Designing a minibinder for cytochrome c oxidase subunit VIb

How does one small protein recognize both a polar loop and a helical surface that mixes aromatic rings with positive charges? That is the problem posed by this site on subunit VIb of cytochrome c oxidase from leotiomyceta. All the structures and outcomes here are computed, and none comes from an experiment.

Target sequence: MGLFSSSQTQTKPPQPEASKDGGFIAPDRTARAQCWEGRDAFFACLEKNGIIDSVREDKKAREQCAPELAQFEKTCASSWVTYFKKRRVMEYQRDLTIKKLSAQGVQGQP

Starting binder, 63 residues: NMTMNELFFDFLRQSAEENRAAGRIRSAQSLIALFEDVAEVFAGDPDFDAEEARRRFERELAQ

Structure prediction before any mutation:
């Protein structure tokens, strides 16, 4: 039992000796720009089609914004695509809350 | 309704799985670099608690 223990060598080193393990490297500036451009084009299409939540309305987004969505998915990793869609909804909800609170703050003027 | 920090960890988990499948996670150093890259993107959001995210990440990494 446990002769190899190799599953336990998947490591959390207690002290970093060299900071580079040859694994993860962040996307370069060009690749990231292409992902952000794809995101912006897809979101512009969502705006034109009145779609706020493209995660809940995935079918509608795919039907009305197919070319833009395909490019977004091509230029960004799937995790980033999902994140940007969800973040867009959270930003929209935050903006609605800010507008509501600003209107209530105006009511407090003597 | 999901908080920004919950969204961050939902994303980090999915991104780590994608990078592992692509062979880009060689050790904890790869996960740390991924965390730093993603946290930098989130840091501009006022609802993101970066200090709490770092504490949780370090706790989970130690497990």

The binder's first helix lies along target residues S79 to M90. The following loop and second helix meet the target's D21–F24 loop, and the second helix continues past target W80 and Y83. Each variant is made from the best design so far, called the baseline, and compared with it.

1. How does the variant with T3V and S30I compare with the baseline in affinity? It is predicted to fall far short, and no reliable complex emerges. Binder T3, near the chain's start, only grazes target M90, whereas S30 in the second helix hydrogen-bonds to target D21 through both side chain and backbone. Isoleucine has no hydroxyl to offer, a plausible cost, but either substitution could be responsible.

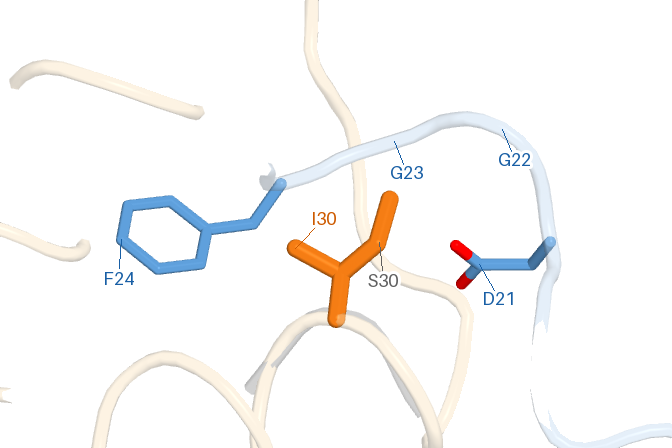
S30I beside target D21, G22, G23 and F24, with the old side chain gray, the new one orange and target residues blue. Each close-up shows one of several predicted models, with close polar atoms joined by dashes; the text goes by what most predictions agree on, which may be fewer bonds.

2. How does S27K affect the favourability of binding? The computed favourability drops sharply. Serine in the binder's loop makes two kinds of hydrogen bond to target D21, from side chain and backbone. Lysine merely brushes D21 and G22, and neighbouring binder R26 loses its hold on D21. A close fit apparently matters more here than an opposite charge.

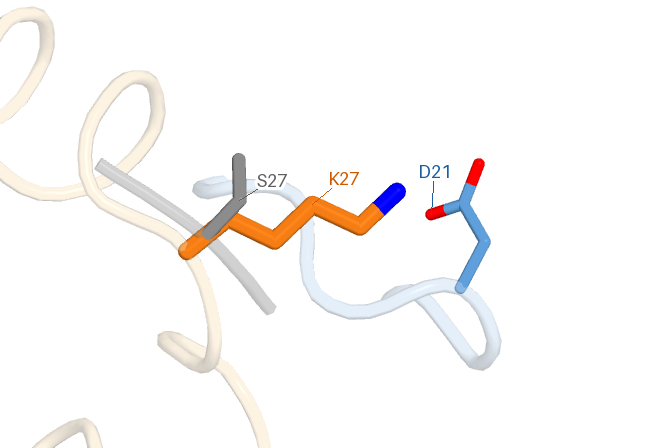
S27K with target D21.

3. What would you expect D10E to do to binding strength? The prediction is that it strengthens it, and the variant becomes the baseline. Both acids form a salt bridge from the first helix to target K86. Glutamate's extra methylene may let the charges meet more comfortably, though the contacts show no difference.

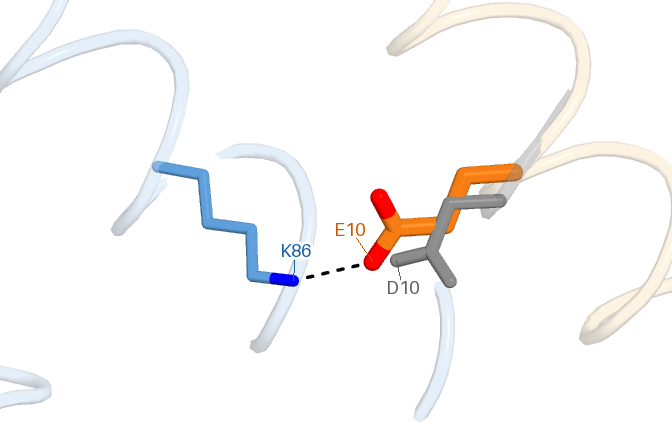
D10E with target K86.

4. Where do S27D and F42Y together leave affinity? It is predicted to be far below the baseline, with the binder repositioned. Position 42, in the second helix, rests on target Y83 with either ring. Aspartate 27 loses serine's bonds to target D21, and binder R26 lets go as well. Repulsion between the two aspartates is a reasonable suspect, but the tyrosine is not tested separately.

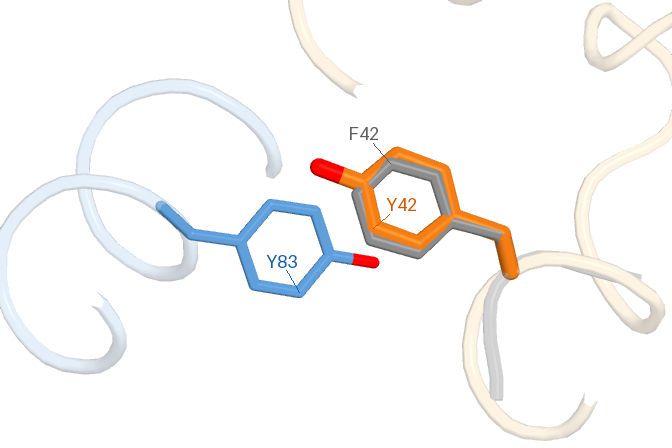
F42Y with target Y83.

5. Is binding more or less favourable with R26M? The model makes it much less so. Arginine in the binder's loop lies along target D21, G22 and G23 and hydrogen-bonds to their backbone at D21 and G22. Methionine cannot donate such bonds and settles on target F24. New contacts elsewhere evidently do not make up for this, and binder L7 also slips off target R87 and M90.

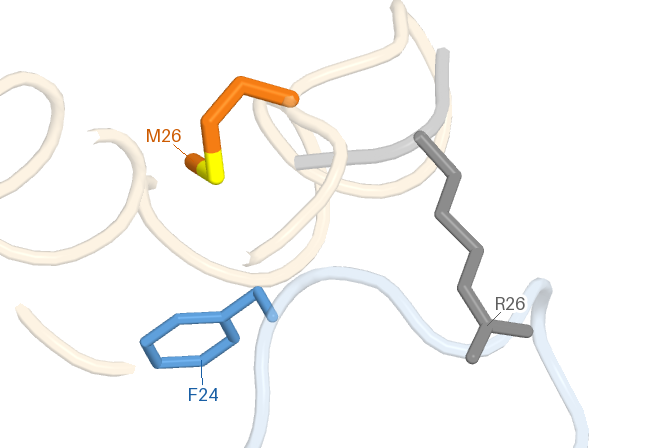
R26M with target F24.

6. What should F11H do to the strength of binding? It is expected to strengthen it, and histidine is carried forward. Phenylalanine in the first helix sits against target S79, W80 and Y83. Histidine keeps all three contacts and adds a hydrogen bond to the S79 backbone. The gain probably comes from a ring that can both pack and satisfy a polar partner.

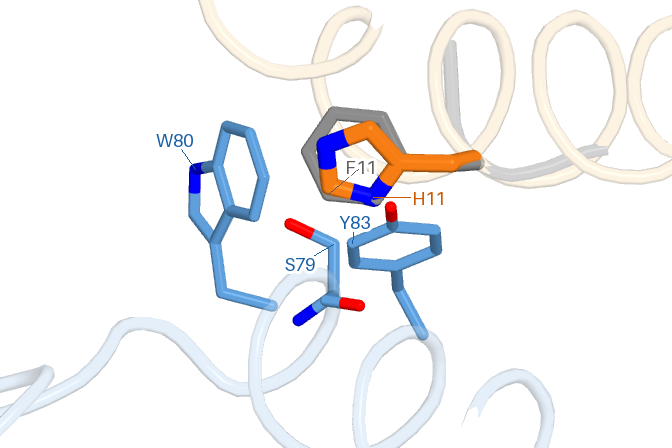
F11H with target S79, W80 and Y83.

7. How does the T3I variant measure up? Its predicted affinity is far lower, with no dependable binding arrangement. Threonine's faint contact with target M90 does not explain this. It may instead cap the start of the binder's first helix, which neither isoleucine nor valine could do. S30I therefore cannot be assumed to explain the first variant.

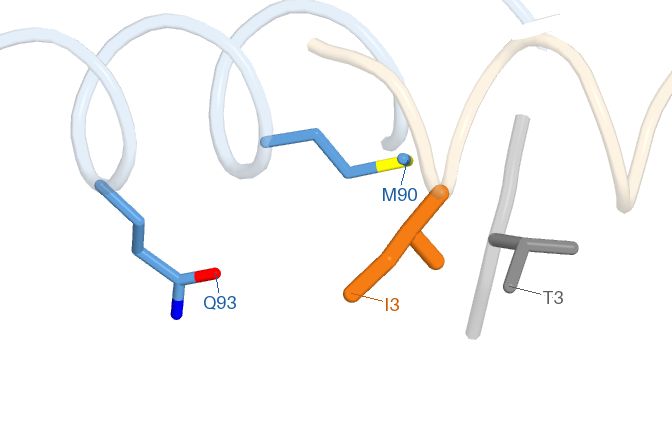
T3I near target M90 and Q93.

8. What happens to the favourability of binding with R26E and V38N? It falls steeply in the prediction, which yields no trustworthy complex. Glutamate replaces the arginine that bonds to the target's D21 backbone and brings negative charge near that acid. Asparagine puts a polar amide where valine, in the second helix, leans on target W80. Either could be costly.

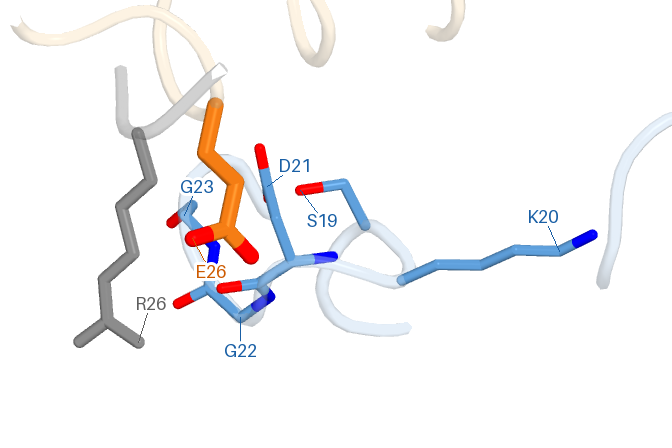
R26E beside target residues S19 to G23.

9. What would you expect from N19A with S30D? Binding is predicted to weaken greatly, and the binder shifts. Position 19, in the first helix, touches target F24 before and after. Aspartate 30 gives up serine's hydrogen bonds to target S19 and D21, and the backbone bond between binder R24 and target F24 disappears. An acid facing D21 may be the trouble, although the pair leaves this unproven.

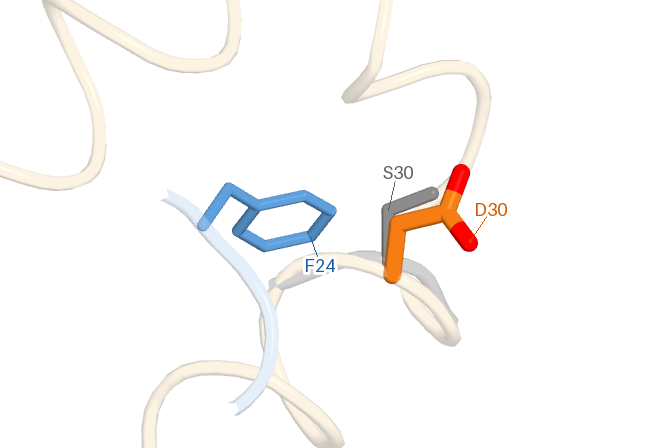
S30D with target F24.

10. How does a variant carrying H11W and D37T compare? It is predicted to fall well short, without a convincing complex. Tryptophan may be too bulky for histidine's place among target S79, W80 and Y83. Threonine removes the second helix's salt bridge to target R32, from a position that also touches target F24 and A26. Their separate effects are unknown.

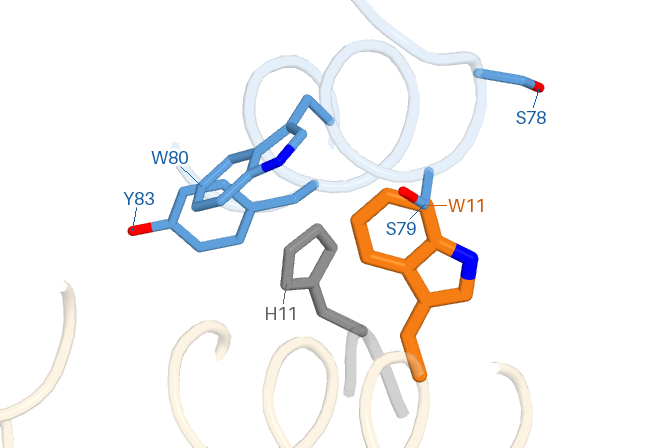
H11W among target S78, S79, W80 and Y83.

11. How is favourability affected by E10D and Q14R? It rises in the model, and both substitutions enter the baseline. Position 10 returns to aspartate and keeps its salt bridge to target K86. Further along the first helix, glutamine only skims target S79 and T82, while arginine packs against both despite the nearby positive charge of K86. Binder E18 also gains a hydrogen bond to the target's S78 backbone. Arginine's longer reach may help, but neither substitution is isolated in this background.

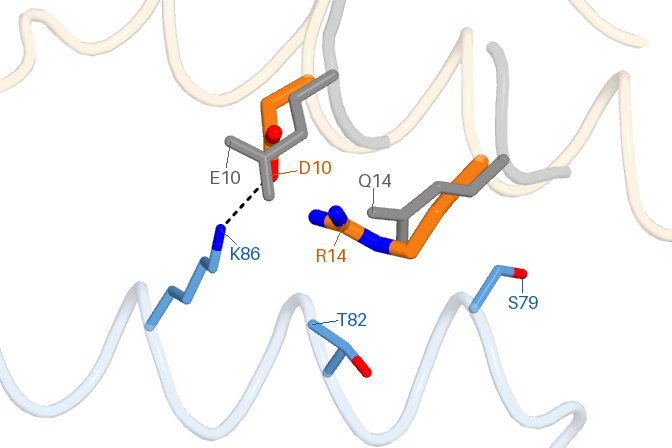
Q14R and E10D with target S79, T82 and K86.

12. What is D45E likely to do to binding strength? Probably very little, by the prediction, so the baseline stays. Aspartate in the loop after the second helix pairs with target R87 and R94, and glutamate pairs only with R87. The second salt bridge seems dispensable, perhaps because binder D47 also serves R94.

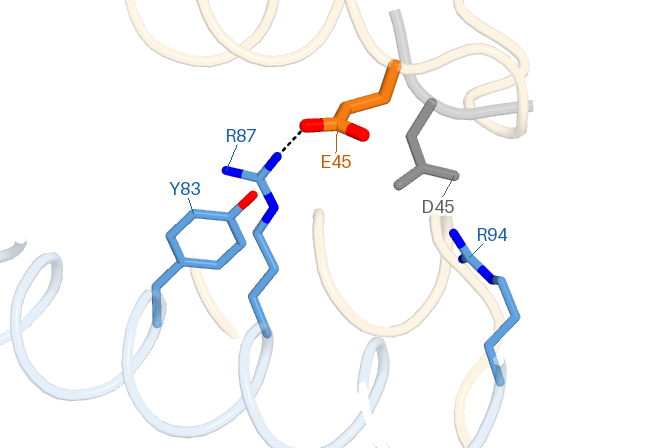
D45E with target Y83, R87 and R94.

13. How does the E40L variant compare in affinity? The prediction closely matches the baseline, which is retained. Neither side chain at this second-helix position makes a lasting contact with the target, so the added hydrophobic surface presumably has nothing to bury itself against.

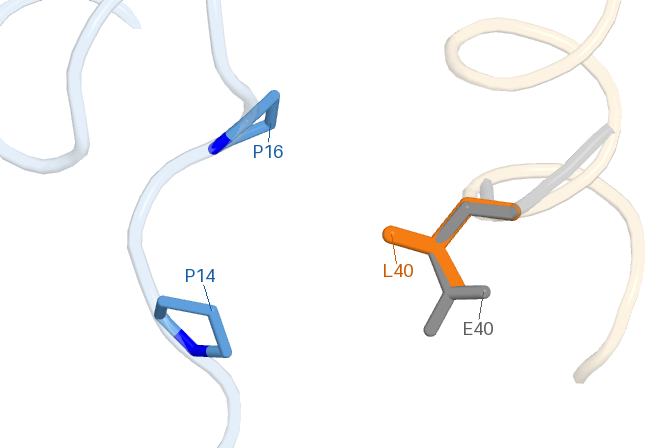
E40L with target P14 and P16.

14. Does L7F alter the favourability of binding? The computed favourability goes down. Leucine in the first helix fits among target Y83, K86, R87 and M90. Phenylalanine misses R87, and binder M4 loses M90, although binder F42 gains target W80. The rigid ring seems to suit this space less well than a branched aliphatic chain.

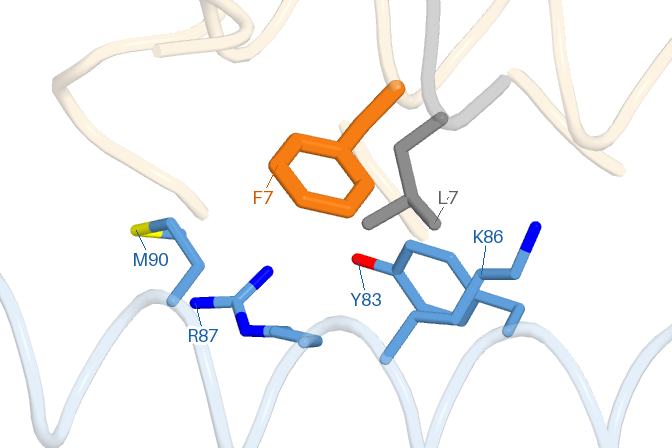
L7F among target Y83, K86, R87 and M90.

15. What would S27Y do to binding strength? It is expected to weaken it severely. Serine's bonds to target D21 vanish, binder R26 again loses its grip, and the binder moves, picking up contacts with target L3 and F4. Lysine, aspartate and tyrosine all accompany loss of the same bonds, suggesting that this position needs serine's small size as well as its hydroxyl.

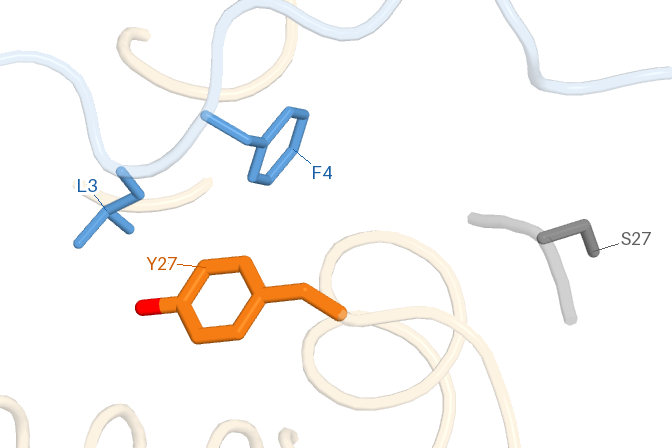
S27Y with target L3 and F4.

16. How does the D47M variant stand against the baseline? Predicted affinity is about level, and the substitution is not kept. A salt bridge from this binder loop to target R94 becomes a glancing touch. As with D45E, one link to R94 appears expendable, though no variant replaces both acids.

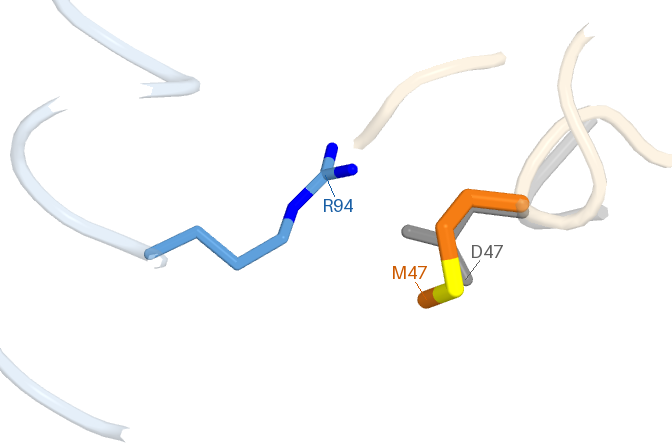
D47M with target R94.

17. How does favourability respond to S15K? It is predicted to plunge, and no credible complex forms. Serine in the first helix has only marginal contact with target S79, which does not account for the loss. There may be no room for a long, charged side chain so close to the target.

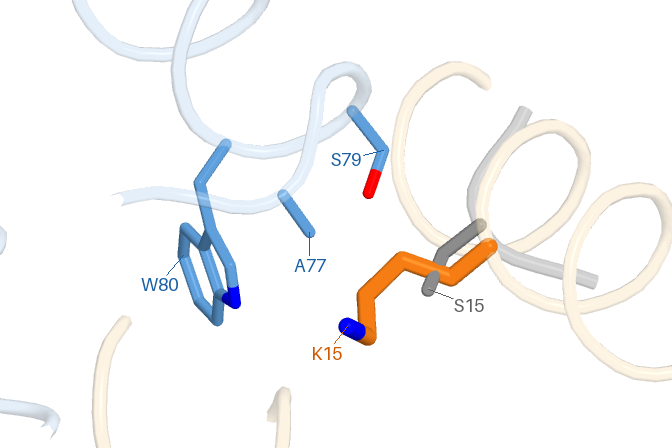
S15K near target A77, S79 and W80.

18. What would you expect M2S to do to binding? Probably nothing, according to the model, and the baseline is unchanged. Methionine at the binder's tip just grazes target M90, and serine makes no persistent contact, so there seems little to lose.

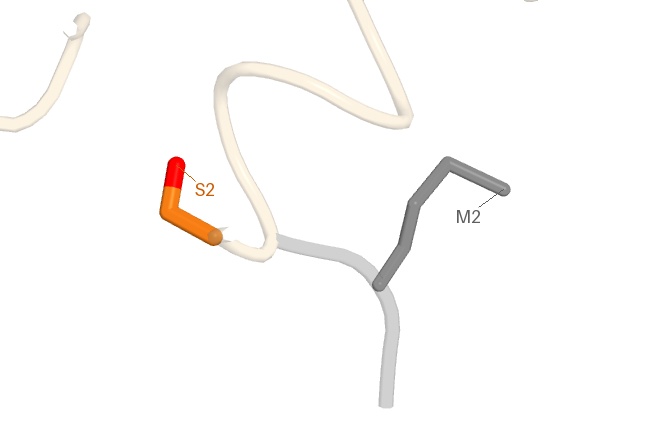
M2S, with no target residue close enough to be drawn.

The best design is variant 11, which is predicted to bind far better than the start. It differs only by F11H and Q14R, since position 10 has returned to aspartate.

Final binder: NMTMNELFFDHLRRSAEENRAAGRIRSAQSLIALFEDVAEVFAGDPDFDAEEARRRFERELAQ

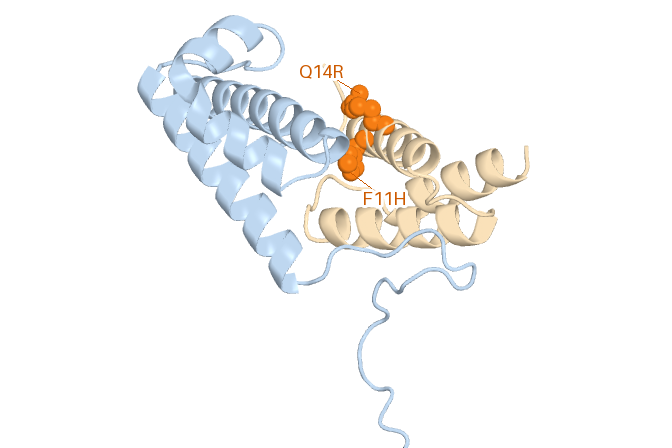
The final complex, with the target pale blue, the binder pale orange and side chains that differ from the start as orange spheres.

What does this target want from a binder? At its D21 loop, the predictions favor precise hydrogen bonding from binder R26 and the small serines S27 and S30, though S30 is only ever changed alongside another position. Along the target's helical surface, they favor leucine at binder position 7, an acid at 10 facing target K86, histidine at 11 to pack and bond to the target's S79 backbone, and probably arginine at 14. The modelled interface also uses binder E18 against target S78 and S79, D37 against R32, and V38, V41 and F42 against W80 and Y83, although none is tested alone.

Binder positions 2, 40, 45 and 47 tolerate the substitutions tried, without predicted gain. The predictions argue against larger or charged residues at 27, replacing R26, phenylalanine at 7, lysine at 15 and isoleucine at 3. The last two show that a residue can matter even when it makes almost no contact with the target.